Nanobody mutations at the interface with basic phospholipase A2 Ph-TX1

A loop tyrosine, flanked by an arginine, lysines and leucines, marks the site where this nanobody is modelled on basic phospholipase A2 Ph-TX1.

Target sequence: DLWEFGKMILKETGKNPFPYYGAYGCYCGWGGRGKPKDKTDDRCCFVHDCCRYKKLTGCPKTNDRYSYSWKDLTIVCGEDDPCKELCECDKAAAVCFRENLGTYNKKYRYHLRSLCKKADKPC

Starting nanobody: EVQLVESGGGLVQPGRSLTLSCAASGSISSDDVMGWYRQAPGKQRELVAAIMGTDGNYADSVKGRFTISRDNAKNSIYLQMNSLRPEDTALYYCARLYLGRPYQEYWGQGTQVTVSS

Here is the predicted structure of the unmutated complex.
Amino acid sequence: DLWEFGKMILKETGKNPFPYYGAYGCYCGWGGRGKPKDKTDDRCCFVHDCCRYKKLTGCPKTNDRYSYSWKDLTIVCGEDDPCKELCECDKAAAVCFRENLGTYNKKYRYHLRSLCKKADKPC
Amino acid sequence: EVQLVESGGGLVQPGRSLTLSCAASGSISSDDVMGWYRQAPGKQRELVAAIMGTDGNYADSVKGRFTISRDNAKNSIYLQMNSLRPEDTALYYCARLYLGRPYQEYWGQGTQVTVSS
């Protein structure tokens, strides 16, 4: 869930996930639409939204917590966890955020969803 | 449920200062994003400055000239605008962004700032 995801982001990036990624661009945060603003928004957040949308099977919506660990600075999702697929989505996004810090731009922080073009970007 | 009322706009000469105020009716959580956005004629509304907790964020065009601040006791935010330029002419909106479920945007009616000789 968001608690586990936030901790992954913090450890991968060294950034507080709430201000850094909680309302970034058009896809980072709750809900998404329109044209992604940059690599962080497109490669990380849009892909993450798509990943989580697909990975709901077997994981209860009322309790989507999962177990994970760290091995040699790598996130390892619990093998027998019913929410393992959600863990893999969150892991991929956290790594993606770290890999794209070089193009992260604070001008997209606190971006208005109303300024994201109403377009269907298919997963 | 939350109403936002801006004040402090007006006509000023280039290089002068203004302070905008935004009073909120109703409770504001420290976890809400509060901000100032502006819209010039024929342009899209754009971020000027936003604050969440103590984290402030500014458009590049206003960095070093504008300062956002928050007074939780008065349920208010402020925008100090120094060294005003004609390009700052716009309708300035106070906004509250609720980033929970569901995402919500709350807007004031706007206050006009005109910078002209």

That tyrosine is the target's Tyr110, met by the nanobody's first two binding loops, CDR1 and CDR2, and by its framework. CDR3 reaches target Ala23, Trp30, Arg113 and Ser114. Numbering is sequential along each chain and follows no antibody scheme.

Structures and outcomes alike are computed, not measured, with each mutation's effect inferred from how a model rates the interface. Every trial mutates the template, the best nanobody so far, and is compared with it.

Trial 1. In CDR2, Asn57 hydrogen-bonds to the backbone of target Lys106 and rests against Arg109 and Tyr110. What follows from mutating asparagine 57 to glutamine?

Result: The variant ranks lower and is dropped. It has no reliable placement on the target, but the extra methylene may push the amide past its backbone partner.

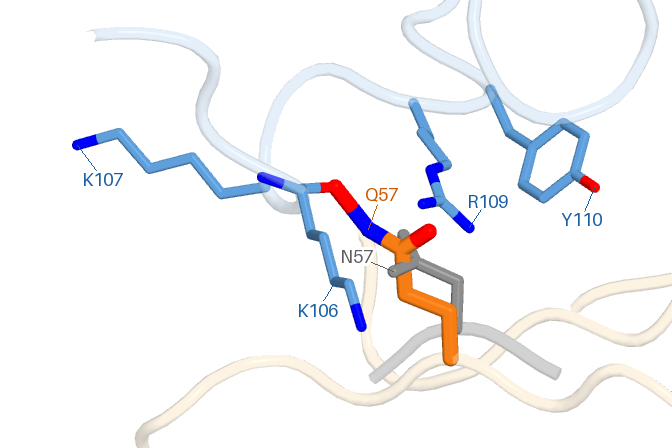
Asparagine 57 to glutamine, with the old side chain gray, the new one orange, and target Lys106, Lys107, Arg109 and Tyr110 blue. Only one of the repeated predictions is pictured each time, with dashes for its possible hydrogen bonds; the text follows the consensus of the predictions, so the two can differ.

Trial 2. Met52, also in CDR2, lies against target Phe18 and Tyr110. How does methionine 52 to arginine fare?

Result: The ranking is about level, and methionine stays. Arginine touches only Phe18, and binder Asp55 loses its contacts, including a salt bridge to target Arg109. Binder Asn57 gains a hydrogen bond to Arg109, while binder Lys63 nears the like-charged target Lys106. Gains and losses may roughly cancel.

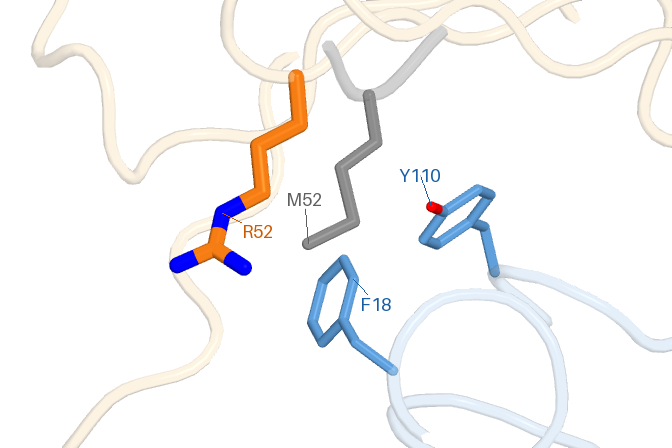
Methionine 52 to arginine, beside target Phe18 and Tyr110.

Trial 3. Glu105 in CDR3 hydrogen-bonds to the target backbone at Arg113 and Ser114, and to the Ser114 side chain. What does glutamate 105 to serine do?

Result: It is predicted to weaken binding, so glutamate remains. The complex becomes uncertain, probably because serine is too short to reach those partners.

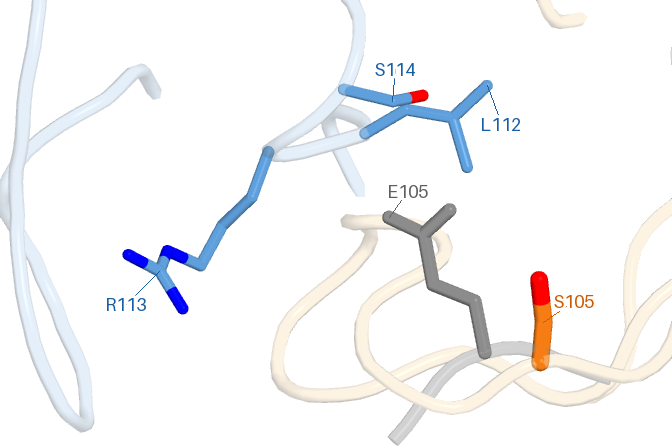
Glutamate 105 to serine, overlaid on the template's pose near target Leu112, Arg113 and Ser114.

Trial 4. Tyr103 in CDR3 leans on target Arg113. What is the effect of tyrosine 103 to phenylalanine?

Result: The variant scores below the template and is set aside, with no dependable pose. Only the hydroxyl is removed, which suggests a polar role that the packing contact alone does not explain.

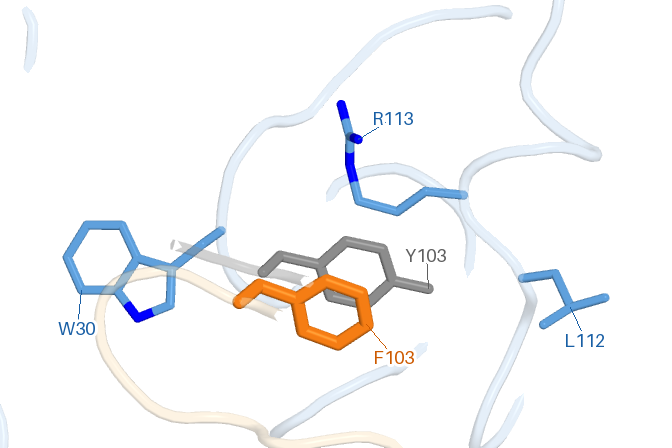
Tyrosine 103 to phenylalanine, with target Trp30, Leu112 and Arg113.

Trial 5. In CDR3, Arg101 contacts target Trp30, and Tyr103 contacts target Arg113. What happens when arginine 101 to proline is paired with tyrosine 103 to glutamate?

Result: The pair ranks lower, and neither is kept. The model cannot place this variant with confidence. Proline may constrain the loop and glutamate gives up aromatic packing, but their effects cannot be separated.

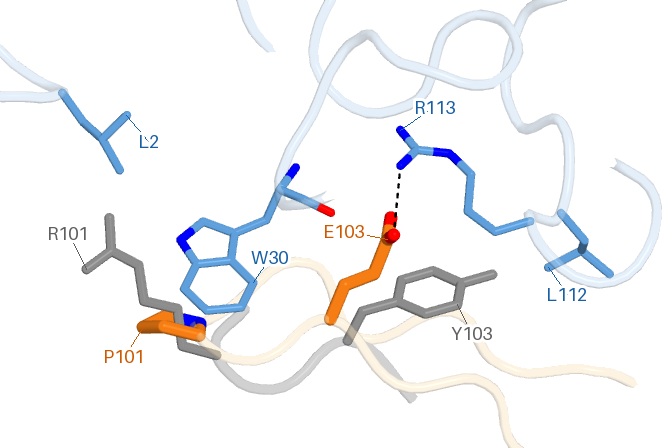
Arginine 101 to proline and tyrosine 103 to glutamate, near target Leu2, Trp30, Leu112 and Arg113.

Trial 6. Asp55 in CDR2 forms a salt bridge with target Arg109, hydrogen-bonds to Tyr110 and touches Pro19. Where does aspartate 55 to tryptophan rank?

Result: It ranks lower, and aspartate stays. No clear binding geometry emerges. A bulky, neutral indole cannot form the salt bridge and may crowd this spot.

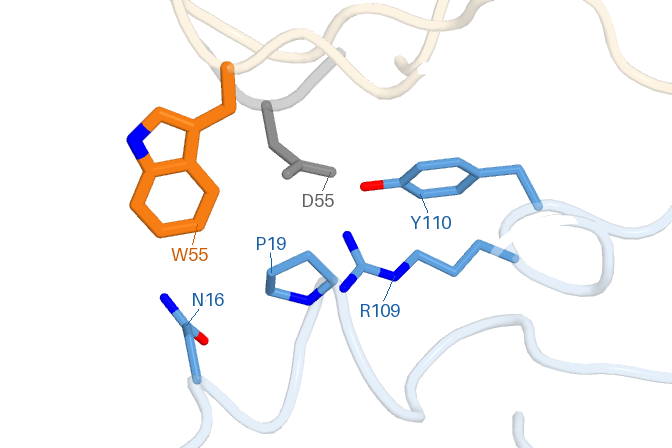
Aspartate 55 to tryptophan, among target Asn16, Pro19, Arg109 and Tyr110.

Trial 7. Leu99 in CDR3 sits against target Ala23. What comes of leucine 99 to tyrosine?

Result: The mutation is predicted to strengthen binding and enters the template. Tyr99 keeps the Ala23 contact, reaches target Tyr110, and hydrogen-bonds to the backbone of Tyr110 and His111. Binder Tyr103 gains a hydrogen bond to the target's Arg113 backbone as binder Glu105 loses its own. A larger ring with a polar tip plausibly spans more of this surface.

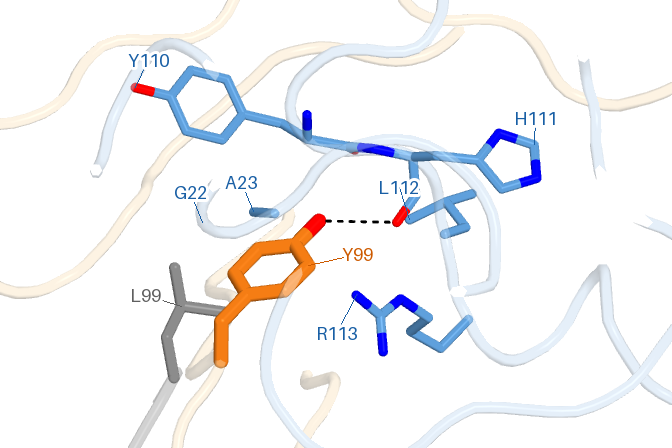
Leucine 99 to tyrosine, with target Gly22, Ala23 and Tyr110 through Arg113.

Trial 8. Val33 in CDR1 is in contact with target Tyr110. How does valine 33 to histidine compare?

Result: It scores far below the template and is discarded. The pose is unresolved, though a larger, more polar ring may fit poorly beside Tyr110.

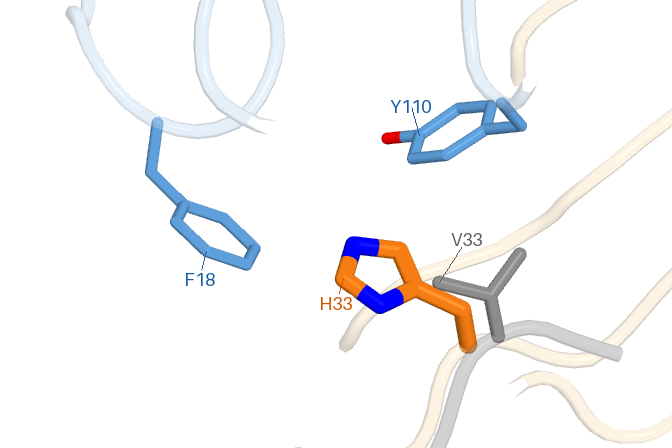
Valine 33 to histidine, next to target Phe18 and Tyr110.

Trial 9. Binder Glu105 now hydrogen-bonds to the backbone and side chain of target Ser114. What does glutamate 105 to arginine bring?

Result: Predicted binding weakens sharply, and glutamate is retained. There is no trustworthy pose. Arginine's side chain cannot accept hydrogen bonds as a carboxylate does, and target Arg113 may repel it.

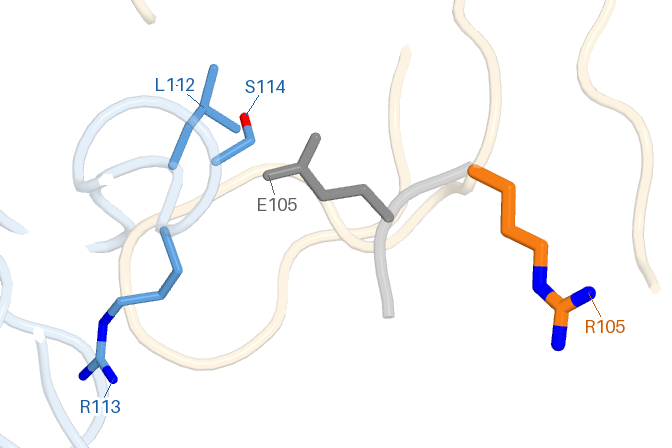
Glutamate 105 to arginine, laid onto the template's pose by target Leu112, Arg113 and Ser114.

Trial 10. Binder Asn57 hydrogen-bonds to the target's Lys106 backbone and touches Tyr110, while Gly100 in CDR3 grazes target Trp30. How do asparagine 57 to leucine and glycine 100 to serine fare together?

Result: The pair ranks higher, and both join the template. Leu57 lies along target Lys106, Arg109 and Tyr110, while Ser100 finds no consistent partner. Framework Tyr37 and Arg45 gain contact with target Leu115, and binder Glu105 with target Leu112, although binder Tyr99 loses its hydrogen bonds to target Tyr110 and His111. Leucine may suit the hydrocarbon stems of lysine and arginine, but neither mutation can be credited alone.

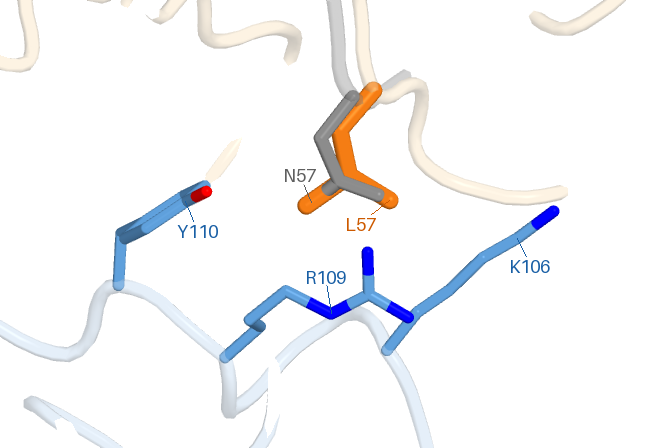
Asparagine 57 to leucine, beside target Lys106, Arg109 and Tyr110.

Trial 11. Binder Tyr99 now covers target Phe18, Gly22 and Ala23 and hydrogen-bonds to the Phe18 backbone. What is predicted for tyrosine 99 to alanine?

Result: The variant ranks much lower, so tyrosine stays. Its placement is uncertain, and a methyl group presumably replaces neither the ring's packing nor its hydrogen bonding.

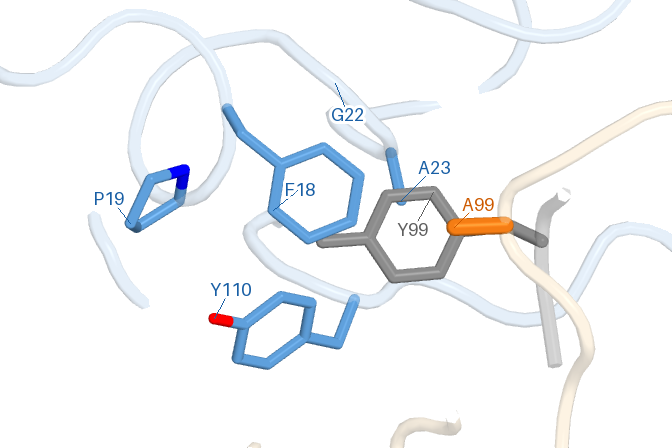
Tyrosine 99 to alanine, with target Phe18, Pro19, Gly22, Ala23 and Tyr110.

Trial 12. Binder Tyr103 rests against target Trp30 and Arg113 and hydrogen-bonds to the Arg113 backbone. What follows from tyrosine 103 to aspartate?

Result: Binding is predicted to weaken greatly, and the mutation is dropped. No convincing pose remains. A negative charge near Arg113 apparently cannot make up for tyrosine's reach and aromatic surface.

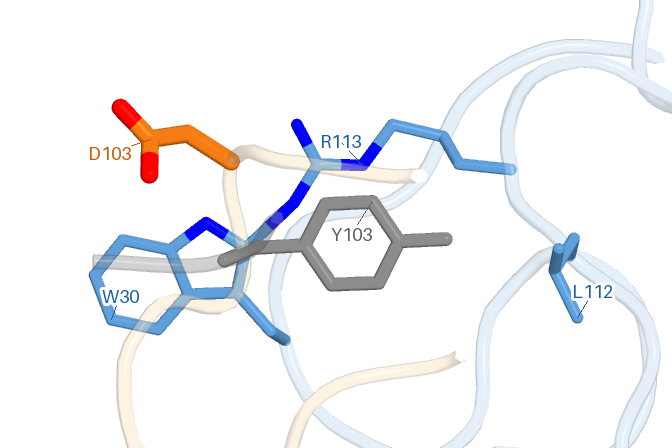
Tyrosine 103 to aspartate, superimposed on the template's pose with target Trp30, Leu112 and Arg113.

Trial 13. With binder Tyr103 making those same contacts to target Trp30 and Arg113, how does tyrosine 103 to phenylalanine do on the present template?

Result: It scores far below the template, which is unchanged, and cannot be placed reliably. Since the ring is preserved, the likely loss is the hydroxyl's hydrogen bonding, perhaps to the Arg113 backbone.

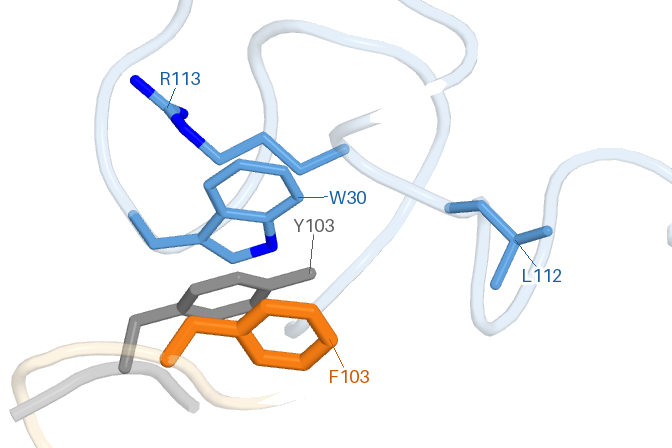
Tyrosine 103 to phenylalanine, near target Trp30, Leu112 and Arg113.

Trial 14. Binder Glu105 now touches target Leu112 and Ser114, hydrogen-bonding to the Ser114 side chain and the backbone of Arg113 and Ser114. Where does glutamate 105 to tyrosine rank?

Result: It ranks far lower and is not kept. The arrangement is uncertain, but a bulky phenol seems unable to reproduce the carboxylate's network.

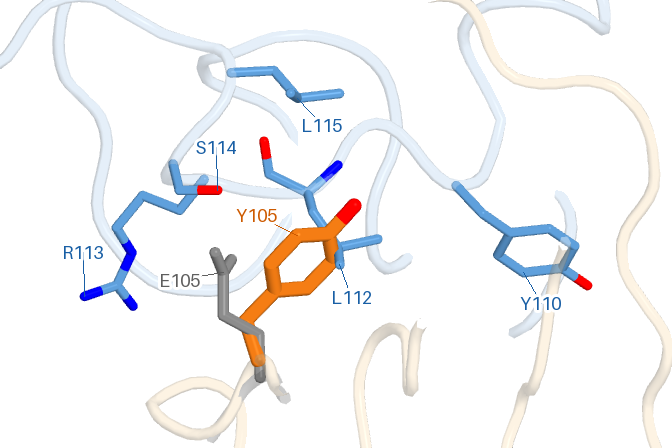
Glutamate 105 to tyrosine, overlaid on the template's pose with target Tyr110 and Leu112 through Leu115.

Trial 15. Given the same hydrogen bonds from binder Glu105 to target Arg113 and Ser114, what does glutamate 105 to asparagine do?

Result: It is predicted to weaken binding severely and is discarded, lacking a settled pose. Asparagine is polar but shorter and neutral, suggesting that reach, charge or both matter.

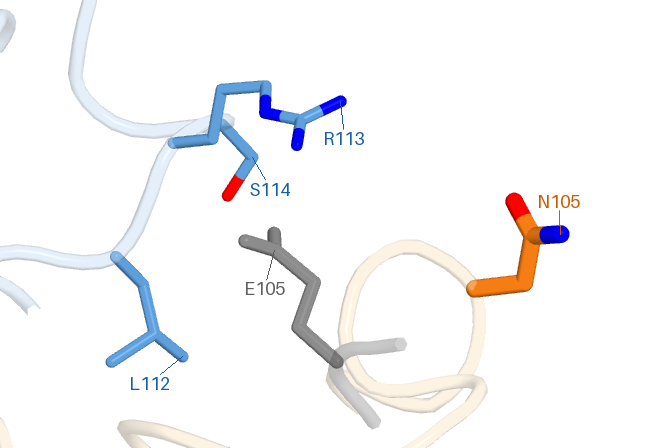
Glutamate 105 to asparagine, placed on the template's pose beside target Leu112, Arg113 and Ser114.

Trial 16. Binder Glu105 lies along target Leu112 through Ser114. What is the effect of glutamate 105 to proline?

Result: The variant scores far below the template, so glutamate stays. No reliable complex is modelled. Proline removes the side chain's hydrogen bonds and may also distort CDR3.

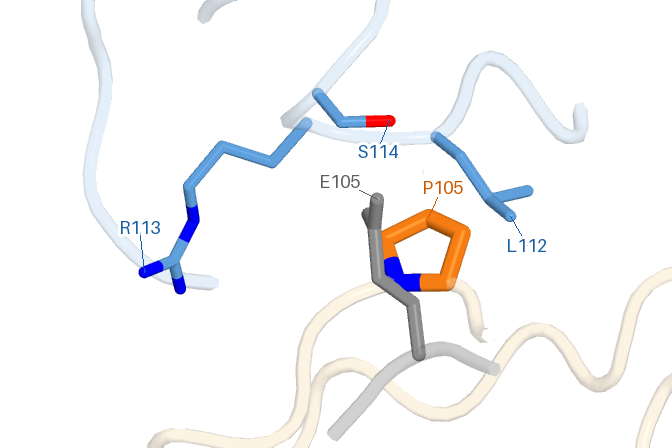
Glutamate 105 to proline, laid over the template's pose near target Leu112, Arg113 and Ser114.

Trial 17. Leu97 in CDR3 nestles against target Leu112. How does leucine 97 to isoleucine fare?

Result: It ranks much lower, and leucine is retained. The pose becomes doubtful. The side chains are isomers, so branching closer to the backbone may spoil the packing or the loop's shape.

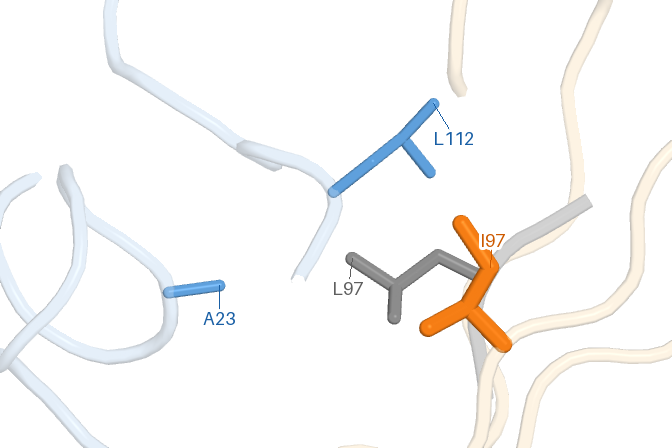
Leucine 97 to isoleucine, with target Ala23 and Leu112.

Trial 18. Val33 in CDR1 still touches target Tyr110. What comes of valine 33 to phenylalanine?

Result: Predicted binding is much weaker, and valine stays. Phe33 keeps the Tyr110 contact and binder Tyr99 gains one with target Trp30, so the contacts do not explain the drop. Together with histidine's result, it suggests limited room for a ring.

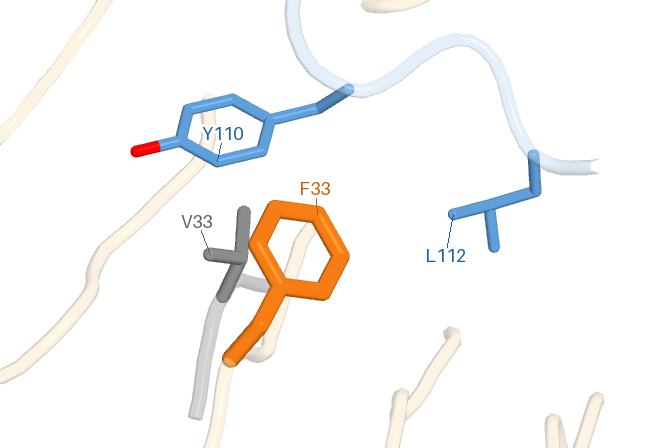
Valine 33 to phenylalanine, beside target Tyr110 and Leu112.

Trial 19. Pro102 in CDR3 has no lasting contact with the target. What does proline 102 to valine do?

Result: The variant scores above the template and replaces it. Val102 only brushes target Trp30, but binder Tyr99 gains contact with Trp30 as binder Arg101 loses it, and binder Ser100 meets target Phe18. Releasing proline's constraint may let the loop settle more favorably.

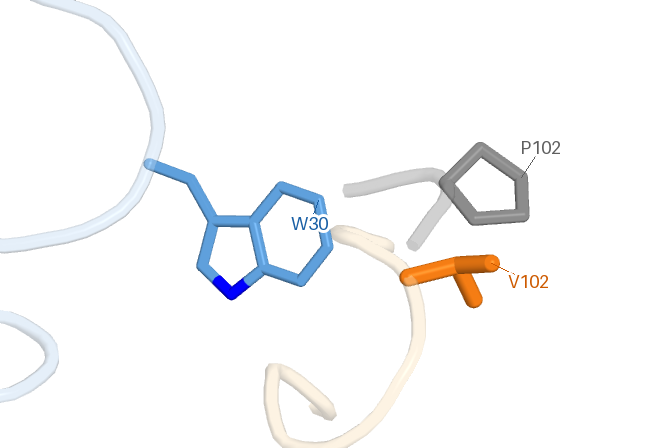
Proline 102 to valine, next to target Trp30.

The best design overall combines leucine 99 to tyrosine, asparagine 57 to leucine, glycine 100 to serine and proline 102 to valine. It ranks far higher than the start, and its interface is predicted with moderate confidence.

Final nanobody: EVQLVESGGGLVQPGRSLTLSCAASGSISSDDVMGWYRQAPGKQRELVAAIMGTDGLYADSVKGRFTISRDNAKNSIYLQMNSLRPEDTALYYCARLYYSRVYQEYWGQGTQVTVSS

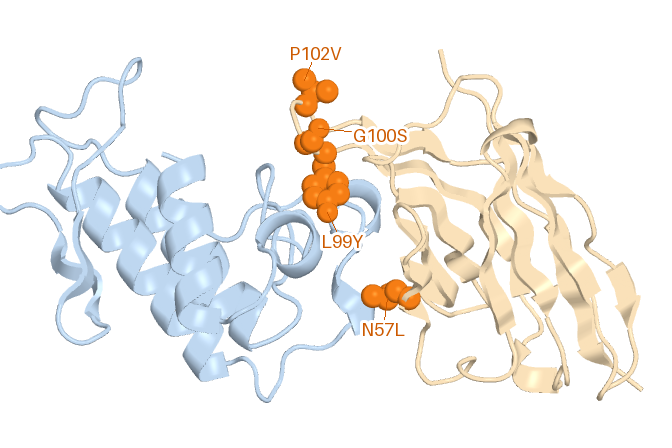
The whole final complex, with the target pale blue, the nanobody pale orange, and side chains that differ from the start as orange spheres.

The predictions favor a binder whose CDR3 combines aromatic packing with hydrogen bonds to the target's backbone. Tyrosine suits position 99, where it spans target Phe18, Gly22, Ala23, Trp30 and Tyr110. Position 103 also prefers tyrosine, hydroxyl included, against target Trp30 and Arg113. At position 105, facing target Arg113 and Ser114, glutamate outranks every replacement tried.

Around these, the predictions favor aliphatic side chains of the appropriate shape: valine at 33 against target Tyr110, leucine at 97 against target Leu112, and valine over proline at 102. Leucine at 57 and serine at 100 are supported only as a pair. Framework Tyr37 and Trp107 cover target Leu112 and Leu115, though no trial tests them.

The changes to avoid, by these predictions, are rings at binder position 33, glutamine at 57, isoleucine at 97, trimming either CDR3 tyrosine at 99 or 103, and replacing Glu105. Tryptophan at 55 is also disfavored, although Asp55 is not among the final contacts. Even against this basic target, added negative charge does not substitute for a well-placed tyrosine: the predictions favor side chains whose shape and hydrogen bonding match the local surface.